The target was a rhodanese domain-containing protein from a viral metagenome.

Target sequence: MGNIHGNSKVNFEYMQTCIEYPNSQIIINVLENDLQHCLLYTTIHAKEEEEVINKYIKTDKTKLIVIYGKNCCDEKVIKKHKQLTTYGFKNIKIYFGGLFEWLCLQDIYGKEQFKTFGDEVDILKYK

Starting minibinder sequence: NDDDIYPSLSYEDGKFKLTADSDLIDEETKKKFLEMGQKFLEEFSNSDSYEEQRQLLKDFIKSFLEEKGGKEMLSEFLSVVAKQ

Co-folded model of the target and the binder:
């Protein structure tokens, strides 16, 4: 937890921009394998992550990678950040609010502003 | 920002605490966010209905985002909800 500083954290507006320009970054998630049915739009499915990461290890370690988890307390985000740093990636950001925040915002403002692959009706289970 | 110091939020005995100050948000705005967060958590904790909790959360987020700096602090306040 304590070694990730503000240079690495991004907010929901940053994610909205990422989704508008999907080729500028890779978005990965650390949710469990049984929670892959609803993801921020353009997020790479967990089972594709290894292949995609291995490609960029070989070709471009400056590629922007954005990581998010279930919510802002998801410790797997920090673990993933450390792993990618160890692999030599130089440009890693964390969407701190995670899927919980995104779904709350979607519930208020709609799916067009807060796009997802898939749907989820039980927002509080990501709490 | 060159400071690298984030305000951290903690929640003990029904109260929010800020453990470090930051120049990101002025003191009046910090106080307002703490009051809003405190009121929200008291109402959220006292609710035993999914639909009521969902509506409280929606109302809180809308009000929070209408304030200057709310977008920057939203995730910190939601972190307390995630720990409940």
């Amino acid at each position: 937890m304590g070694n990730i500083h503000g240079n690495s954290k991004v907010n929901f507006e940053y994610m909205q921009t990422c989704i508008e320009y999907p080729n500028s970054q890779i978005i990965i998630n650390v949710l469990e394998n049984d929670l892959q049915h609803c993801l921020l739009y353009t997020t790479i499915h967990a089972k594709e992550e290894e292949e995609v990461i291995n490609k960029y290890i070989k070709t471009d370690k400056t590629k922007l990678i954005v990581i998010y988890g279930k919510n802002c307390c998801d410790e797997k985000v920090i673990k993933k950040h450390k792993q990618l740093t160890t692999y030599g990636f130089k440009n890693i950001k964390i969407y701190f609010g995670g899927l919980f925040e995104w779904l709350c915002l979607q519930d208020i403002y709609g799916k067009e502003q807060f796009k997802t692959f898939g749907d989820e009706v039980d927002i509080l289970k990501y709490k | 920002n060159d400071d690298d110091i984030y305000p951290s939020l903690s929640y003990e005995d029904g109260k929010f605490k800020l453990t470090a100050d930051s120049d990101l948000i002025d003191e009046e705005t910090k106080k307002k966010f703490l009051e809003m967060g405190q009121k929200f958590l008291e109402e959220f904790s006292n609710s035993d209905s999914y639909e009521e909790q969902r509506q409280l959360l929606k109302d809180f987020i809308k009000s929070f985002l209408e304030e200057k700096g709310g977008k920057e602090m939203l995730s910190e306040f939601l972190s307390v909800v995630a720990k409940q």

All structures and binding outcomes described here were computed predictions, and none was checked by experiment.

In the first round, with the starting design as the reference, R54W lowered predicted affinity for the target. Arg54, in the binder's second helix, had formed a salt bridge with the target's Asp107. Tryptophan lay against Cys104, Asp107, Ile123 and Leu124 of the target but could not pair with the charge, and the binder's Leu57 lost contact with target Cys104. The added nonpolar surface probably did not make up for leaving a carboxylate without this partner, and arginine was retained.

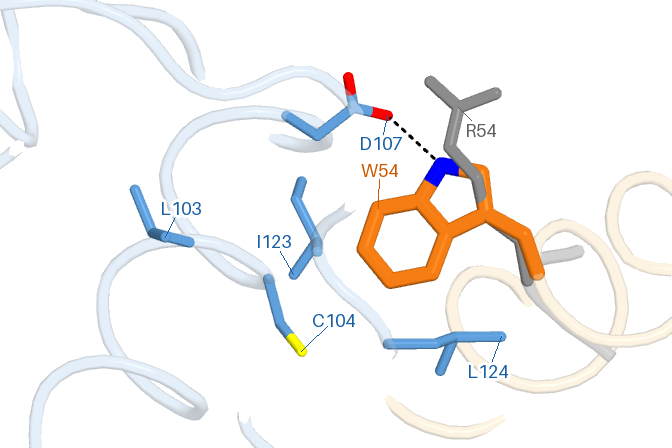
R54W is shown with the old side chain in gray, the new one in orange, and the target's Leu103, Cys104, Asp107, Ile123 and Leu124 in blue. The close-ups each come from a single predicted structure, whose polar contacts are dashed; the text follows the consensus of the predictions, so the two can differ.

Grafting F16I and A82V onto the reference in the second round improved its predicted grip on the target. Binder position 16, in the second strand, had no lasting target contact with either side chain. In the third helix, Ala82 had only grazed the target, whereas valine settled against its Asn71, Cys73, Phe100 and Lys127. The binder's Leu74 also gained contact with target Phe12 and Leu105. The branched side chain plausibly filled space that alanine left open, although neither replacement was tested alone. Both entered the reference.

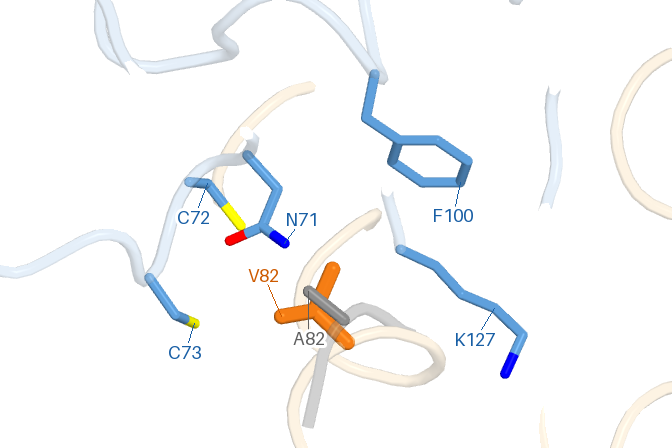
A82V is shown among the target's Asn71, Cys72, Cys73, Phe100 and Lys127.

The third round brought K83Y, which left predicted affinity about the same. Lysine and tyrosine, at the end of the binder's third helix, both rested on the target's Cys73, while binder Val82 lost touch with target Phe100. The aromatic ring found no new partner and was not adopted.

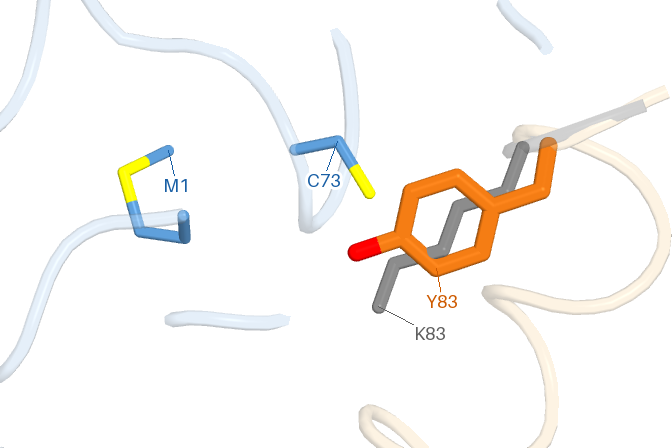
K83Y is shown with the target's Met1 and Cys73.

In the fourth round's variant, carrying N1I and V82P, predicted recognition of the target roughly equalled that of the reference. Binder position 1 stayed out of the interface. Proline gave up the packing of Val82 but made a backbone hydrogen bond to the target's Lys127, and binder Arg54 gained contacts with target Val121 and Ile123. These gains may have offset the loss, so valine's packing did not appear indispensable. Neither replacement was kept.

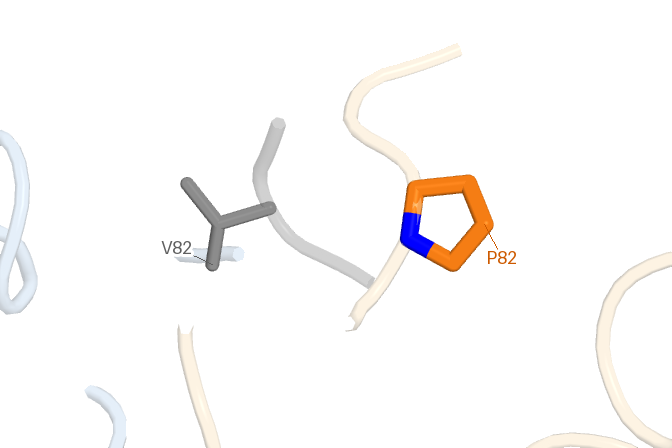
V82P is shown with the old binder laid onto the new pose and no target residue near enough to draw.

Measured against the reference, the fifth round's L65P and L78E sharply lowered predicted affinity. Leu65, in the binder's second helix, had leaned on the target's Phe12 and Tyr109, and proline held neither. In the third helix, Glu78 lay against the target's Glu101 as leucine had, but now brought like charges together. Binder Ser75 also lost its contacts with target Phe96 and Gly97. Helix distortion by proline and charge repulsion were both plausible causes, and the pair was discarded without their effects being separated.

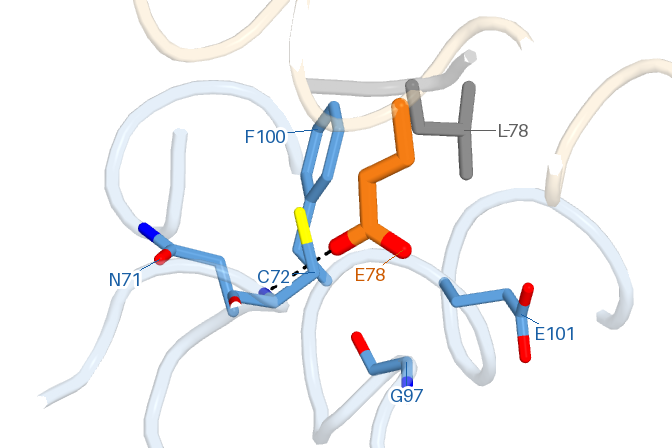
L78E is shown with the target's Asn71, Cys72, Gly97, Phe100 and Glu101.

Introducing L74P and E76K in the sixth round greatly loosened the binder's modelled grip. Both lay in its third helix. Leu74 had nestled against the target's Phe12, Glu101 and Leu105, all of which proline abandoned, while position 76 merely brushed the target before and after. Binder Leu65 and Ser75 lost contacts too. Proline lacks the amide hydrogen that a helix uses for backbone bonding, making it the likelier cause, though the charge reversal could have contributed. The reference stood.

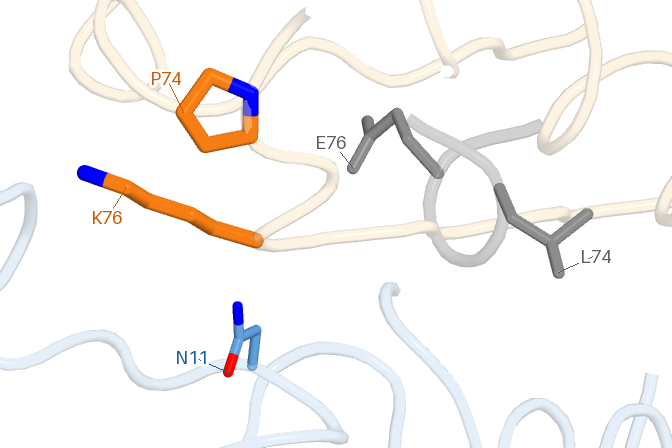
L74P and E76K are shown near the target's Asn11, with the old binder laid onto the new pose.

The effect of E42A and S75T, in the seventh round, was to keep predicted affinity essentially unchanged. Position 42, in the binder's first helix, did not engage the target. In the third helix, threonine preserved serine's contact with target Phe96 and a hydrogen bond to Glu101, but not the bond to the backbone of Gly97. The retained hydroxyl may explain the tolerance. The pair was not carried forward.

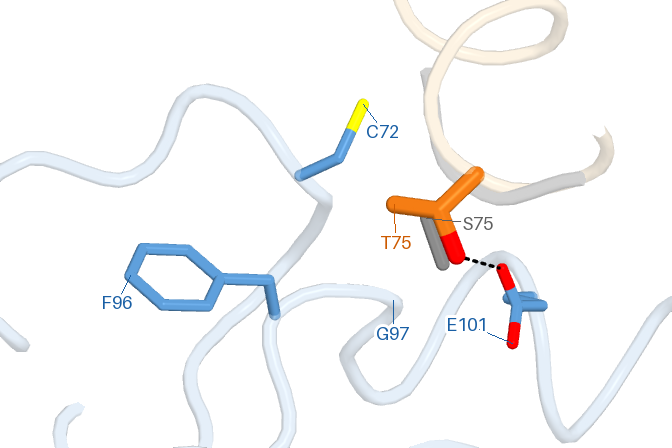
S75T is shown with the target's Cys72, Phe96, Gly97 and Glu101.

The D2N variant of the eighth round was predicted to recognize the target about as well as the reference. Asp2, in the binder's N-terminal loop, had only skimmed the target's Asn7, and asparagine made no persistent contact. The charge seemed to matter little, and the reference remained as it was.

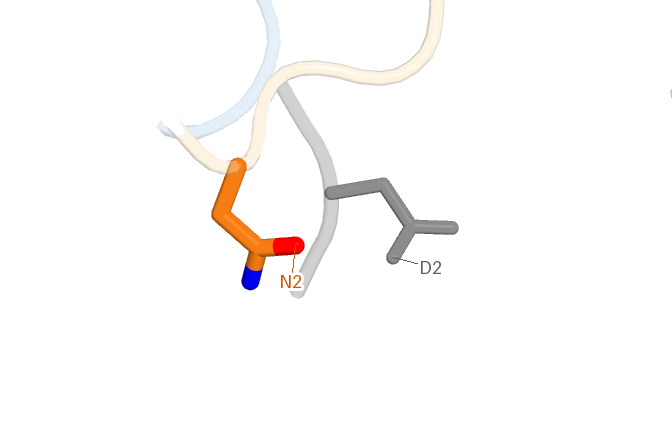
D2N is shown with the old binder laid onto the new pose and no target residue within drawing range.

With the reference as the baseline, F44W held predicted affinity level in the ninth round. Phe44, in the binder's first helix, had rested against the target's Lys127, and the larger indole reached Leu124 as well. Elsewhere, binder Lys58 lost its salt bridge with target Asp107, which may have cancelled any benefit. Phenylalanine stayed.

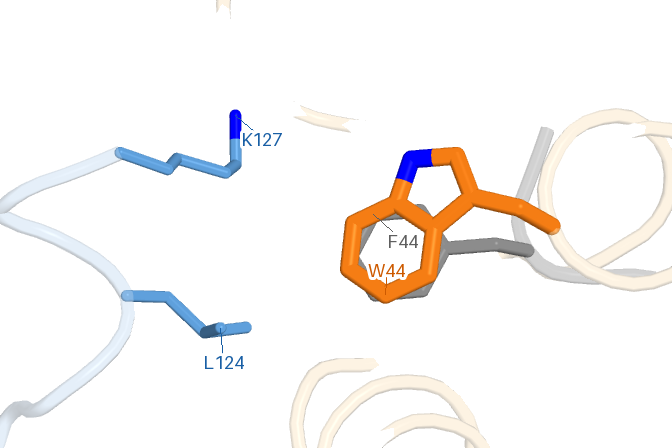
F44W is shown beside the target's Leu124 and Lys127.

Placing Y6F on the reference in the tenth round left its computed grip much as before. The binder's loop residue Tyr6 had touched the target's Gly6, and phenylalanine, lacking the hydroxyl, did not maintain that contact. It was apparently worth little, and the replacement was set aside.

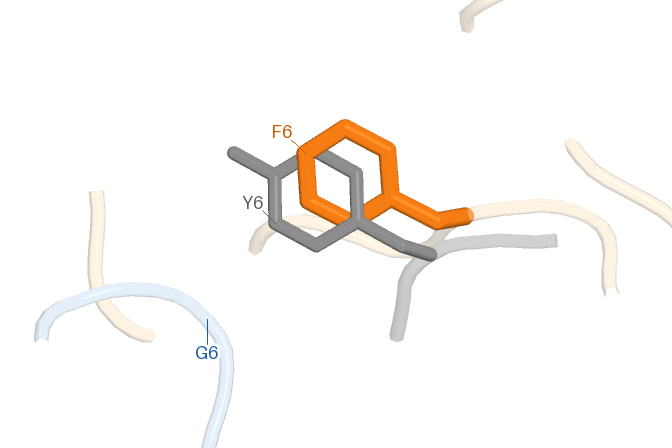
Y6F is shown with the target's Gly6.

The eleventh round combined D3S and K71E, with no appreciable effect on predicted affinity. Binder position 3 remained clear of the target. Lys71, in the third helix, had lain against the target's Phe12 and Glu13 and formed a salt bridge with the latter. Glutamate kept the packing but put a like charge beside Glu13, while binder Glu72 gained a hydrogen bond to target Asn11. Either the salt bridge contributed little or the new bond compensated. Neither replacement was retained.

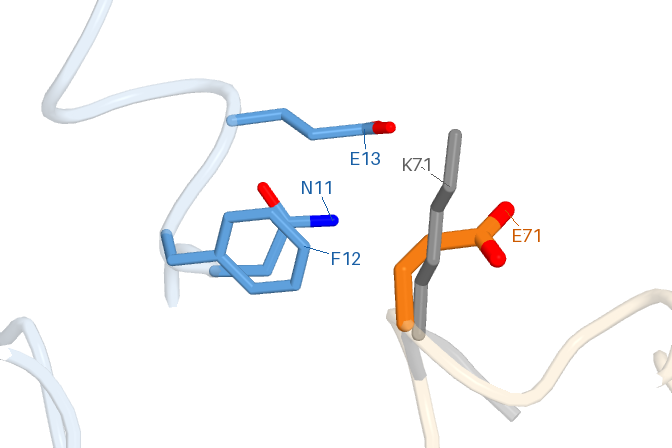
K71E is shown with the target's Asn11, Phe12 and Glu13.

With F44I and L65F, in the twelfth round, predicted recognition was poorer than in the reference. Isoleucine lost the contact of binder Phe44 with the target's Lys127. Phe65 kept target Phe12 and Tyr109 and added Leu105, yet Lys71, Leu74 and Ser75 in the binder's third helix each lost some of their hold. The bulkier ring may have crowded that helix, but the loss at position 44 could also have been responsible. Both were dropped.

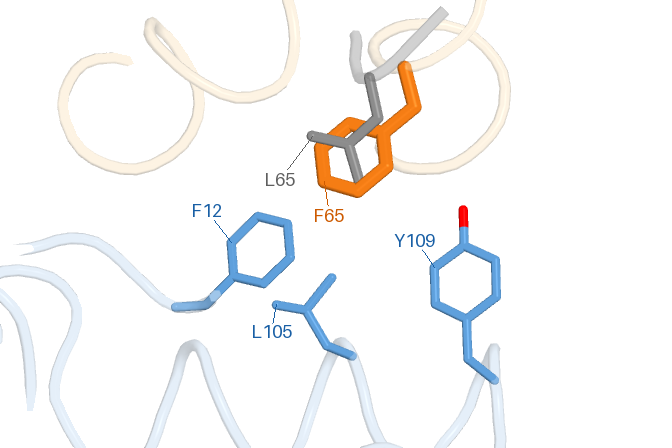
L65F is shown among the target's Phe12, Leu105 and Tyr109.

Tested alone in the thirteenth round, D3S kept predicted affinity at baseline. Neither aspartate nor serine at this binder loop position engaged the target consistently, and the reference was unchanged.

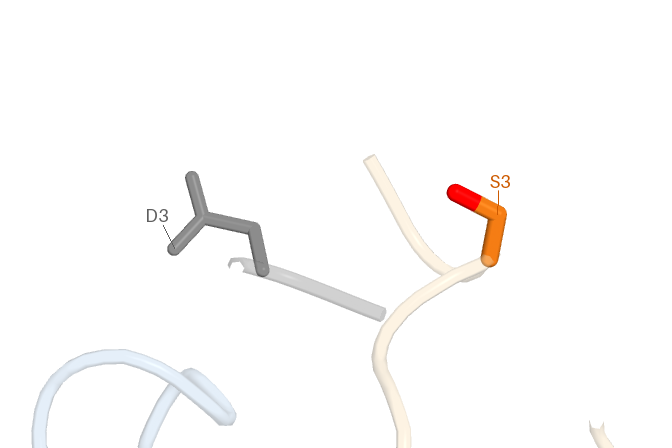
D3S is shown with the old binder laid onto the new pose and no target residue close enough to appear.

Adding D4N and S45L to the reference in the fourteenth round strengthened its predicted grip. Neither binder position, one in the N-terminal loop and the other in the first helix, had a stable target contact before or after, and binder Val81 actually parted from target Phe100. The contacts did not explain the gain. The pair was carried forward as the new reference.

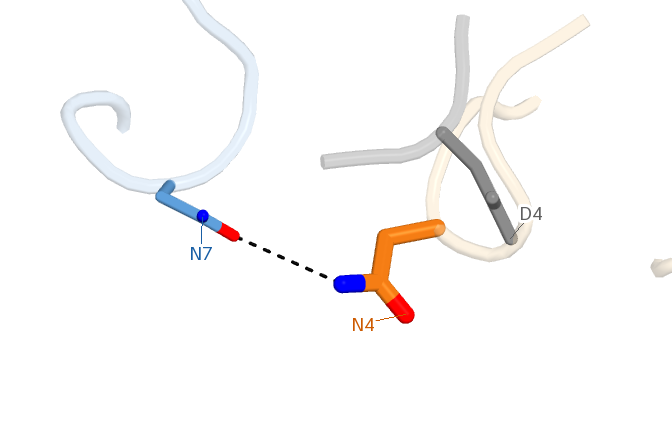
D4N is shown with the target's Asn7.

What K62S did in the fifteenth round was leave predicted affinity about where it had been. Lys62, in the binder's second helix, had lain along the target's Ile108, whereas the short serine scarcely reached Ile108 and Tyr109. That packing seemed dispensable, but the replacement offered no advantage and was not kept.

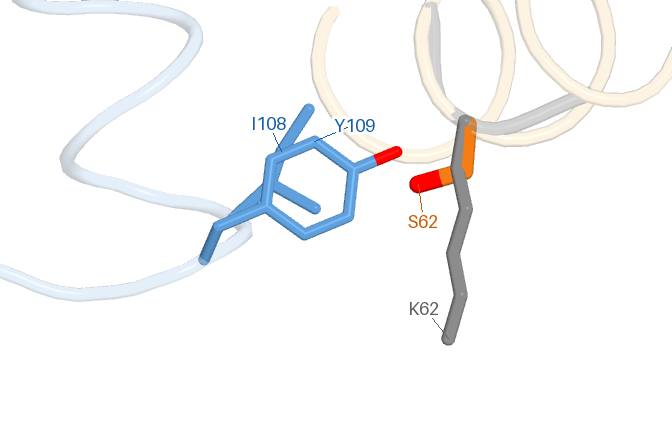
K62S is shown beside the target's Ile108 and Tyr109.

In the sixteenth round's S75T variant, predicted recognition improved over the reference. Like serine, the binder's Thr75 touched target Phe96 and hydrogen-bonded to Glu101. Elsewhere, binder Lys58 gained a hydrogen bond to the backbone of target Asp107, and binder Leu65 lost contact with target Phe12. The same replacement had been neutral alongside E42A on an earlier reference, so any benefit of the extra methyl group apparently depended on context, and the local contacts did not account for it. Thr75 joined the reference.

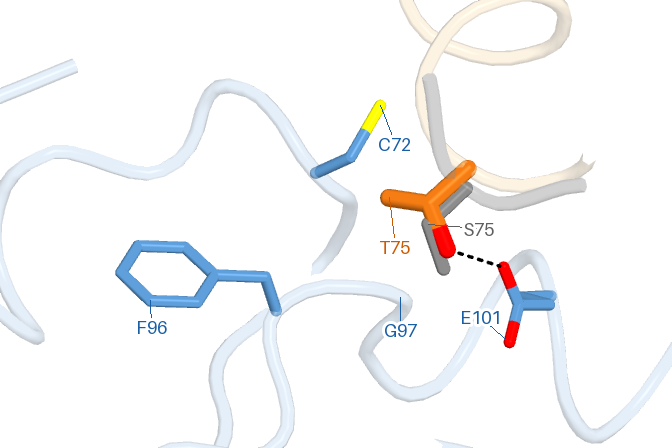
S75T is shown amid the target's Cys72, Phe96, Gly97 and Glu101.

Relative to that reference, L34A and S63G lowered predicted affinity in the seventeenth round. These positions, in the binder's first and second helices, had no regular contact with the target, but the hydrogen bond from binder Lys58 to the backbone of target Asp107 disappeared. Trimming a leucine can weaken internal packing, and glycine makes a helix more flexible, so the scaffold may have supported the interface less well. The pair was rejected.

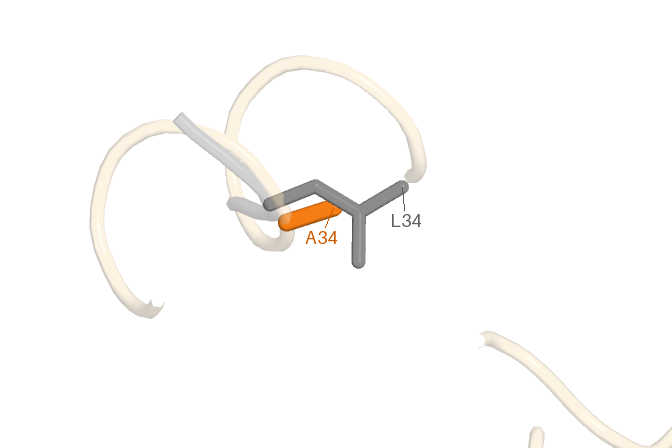
L34A is shown with no target residue near enough to be drawn.

The best design was therefore that of the sixteenth round, carrying D4N, F16I, S45L, S75T and A82V. It was predicted to bind far better than the starting design, and its interface was modelled with confidence.

Final sequence: NDDNIYPSLSYEDGKIKLTADSDLIDEETKKKFLEMGQKFLEEFLNSDSYEEQRQLLKDFIKSFLEEKGGKEMLTEFLSVVVKQ

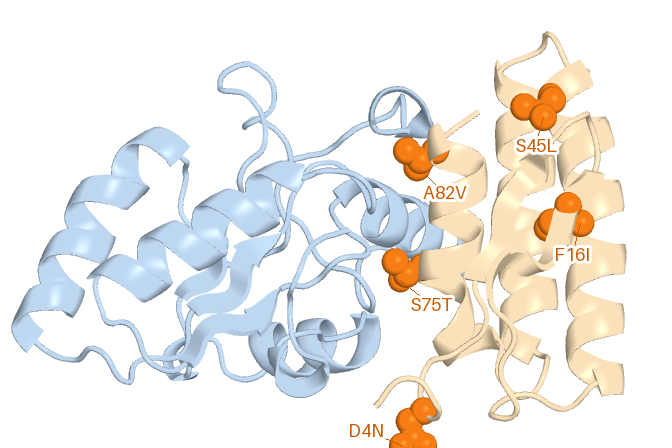
The whole final complex is shown with the target in pale blue, the binder in pale orange, and the side chains that differ from the start as orange spheres.

The predictions favored an interface carried by the binder's second and third helices. On the second, they preferred Arg54, paired with target Asp107, to a large aromatic residue. The binder's aliphatic Leu57, Ile61 and Leu65 covered the target's Phe100, Cys104, Ile108 and Tyr109, while binder Tyr50 hydrogen-bonded to the backbone of target Val121 and Ile123, although positions 50, 57 and 61 were never varied. On the third helix, the favored design placed Leu74 against target Phe12 and Leu105, an uncharged Leu78 and a small hydroxyl-bearing Thr75 beside target Glu101, and a compact nonpolar Val82 near target Cys73 and Phe100. From the first helix, either aromatic residue tried at position 44 maintained contact with target Lys127.

The replacements tried at binder positions 62, 71 and 83, and most of those in the N-terminal loop, made little predicted difference. Besides tryptophan at 54, the features to avoid, each inferred from paired replacements, were proline at 65 or 74, a negative charge at 78, extra bulk at 65 together with loss of the ring at 44, and changes likely to loosen the supporting helices.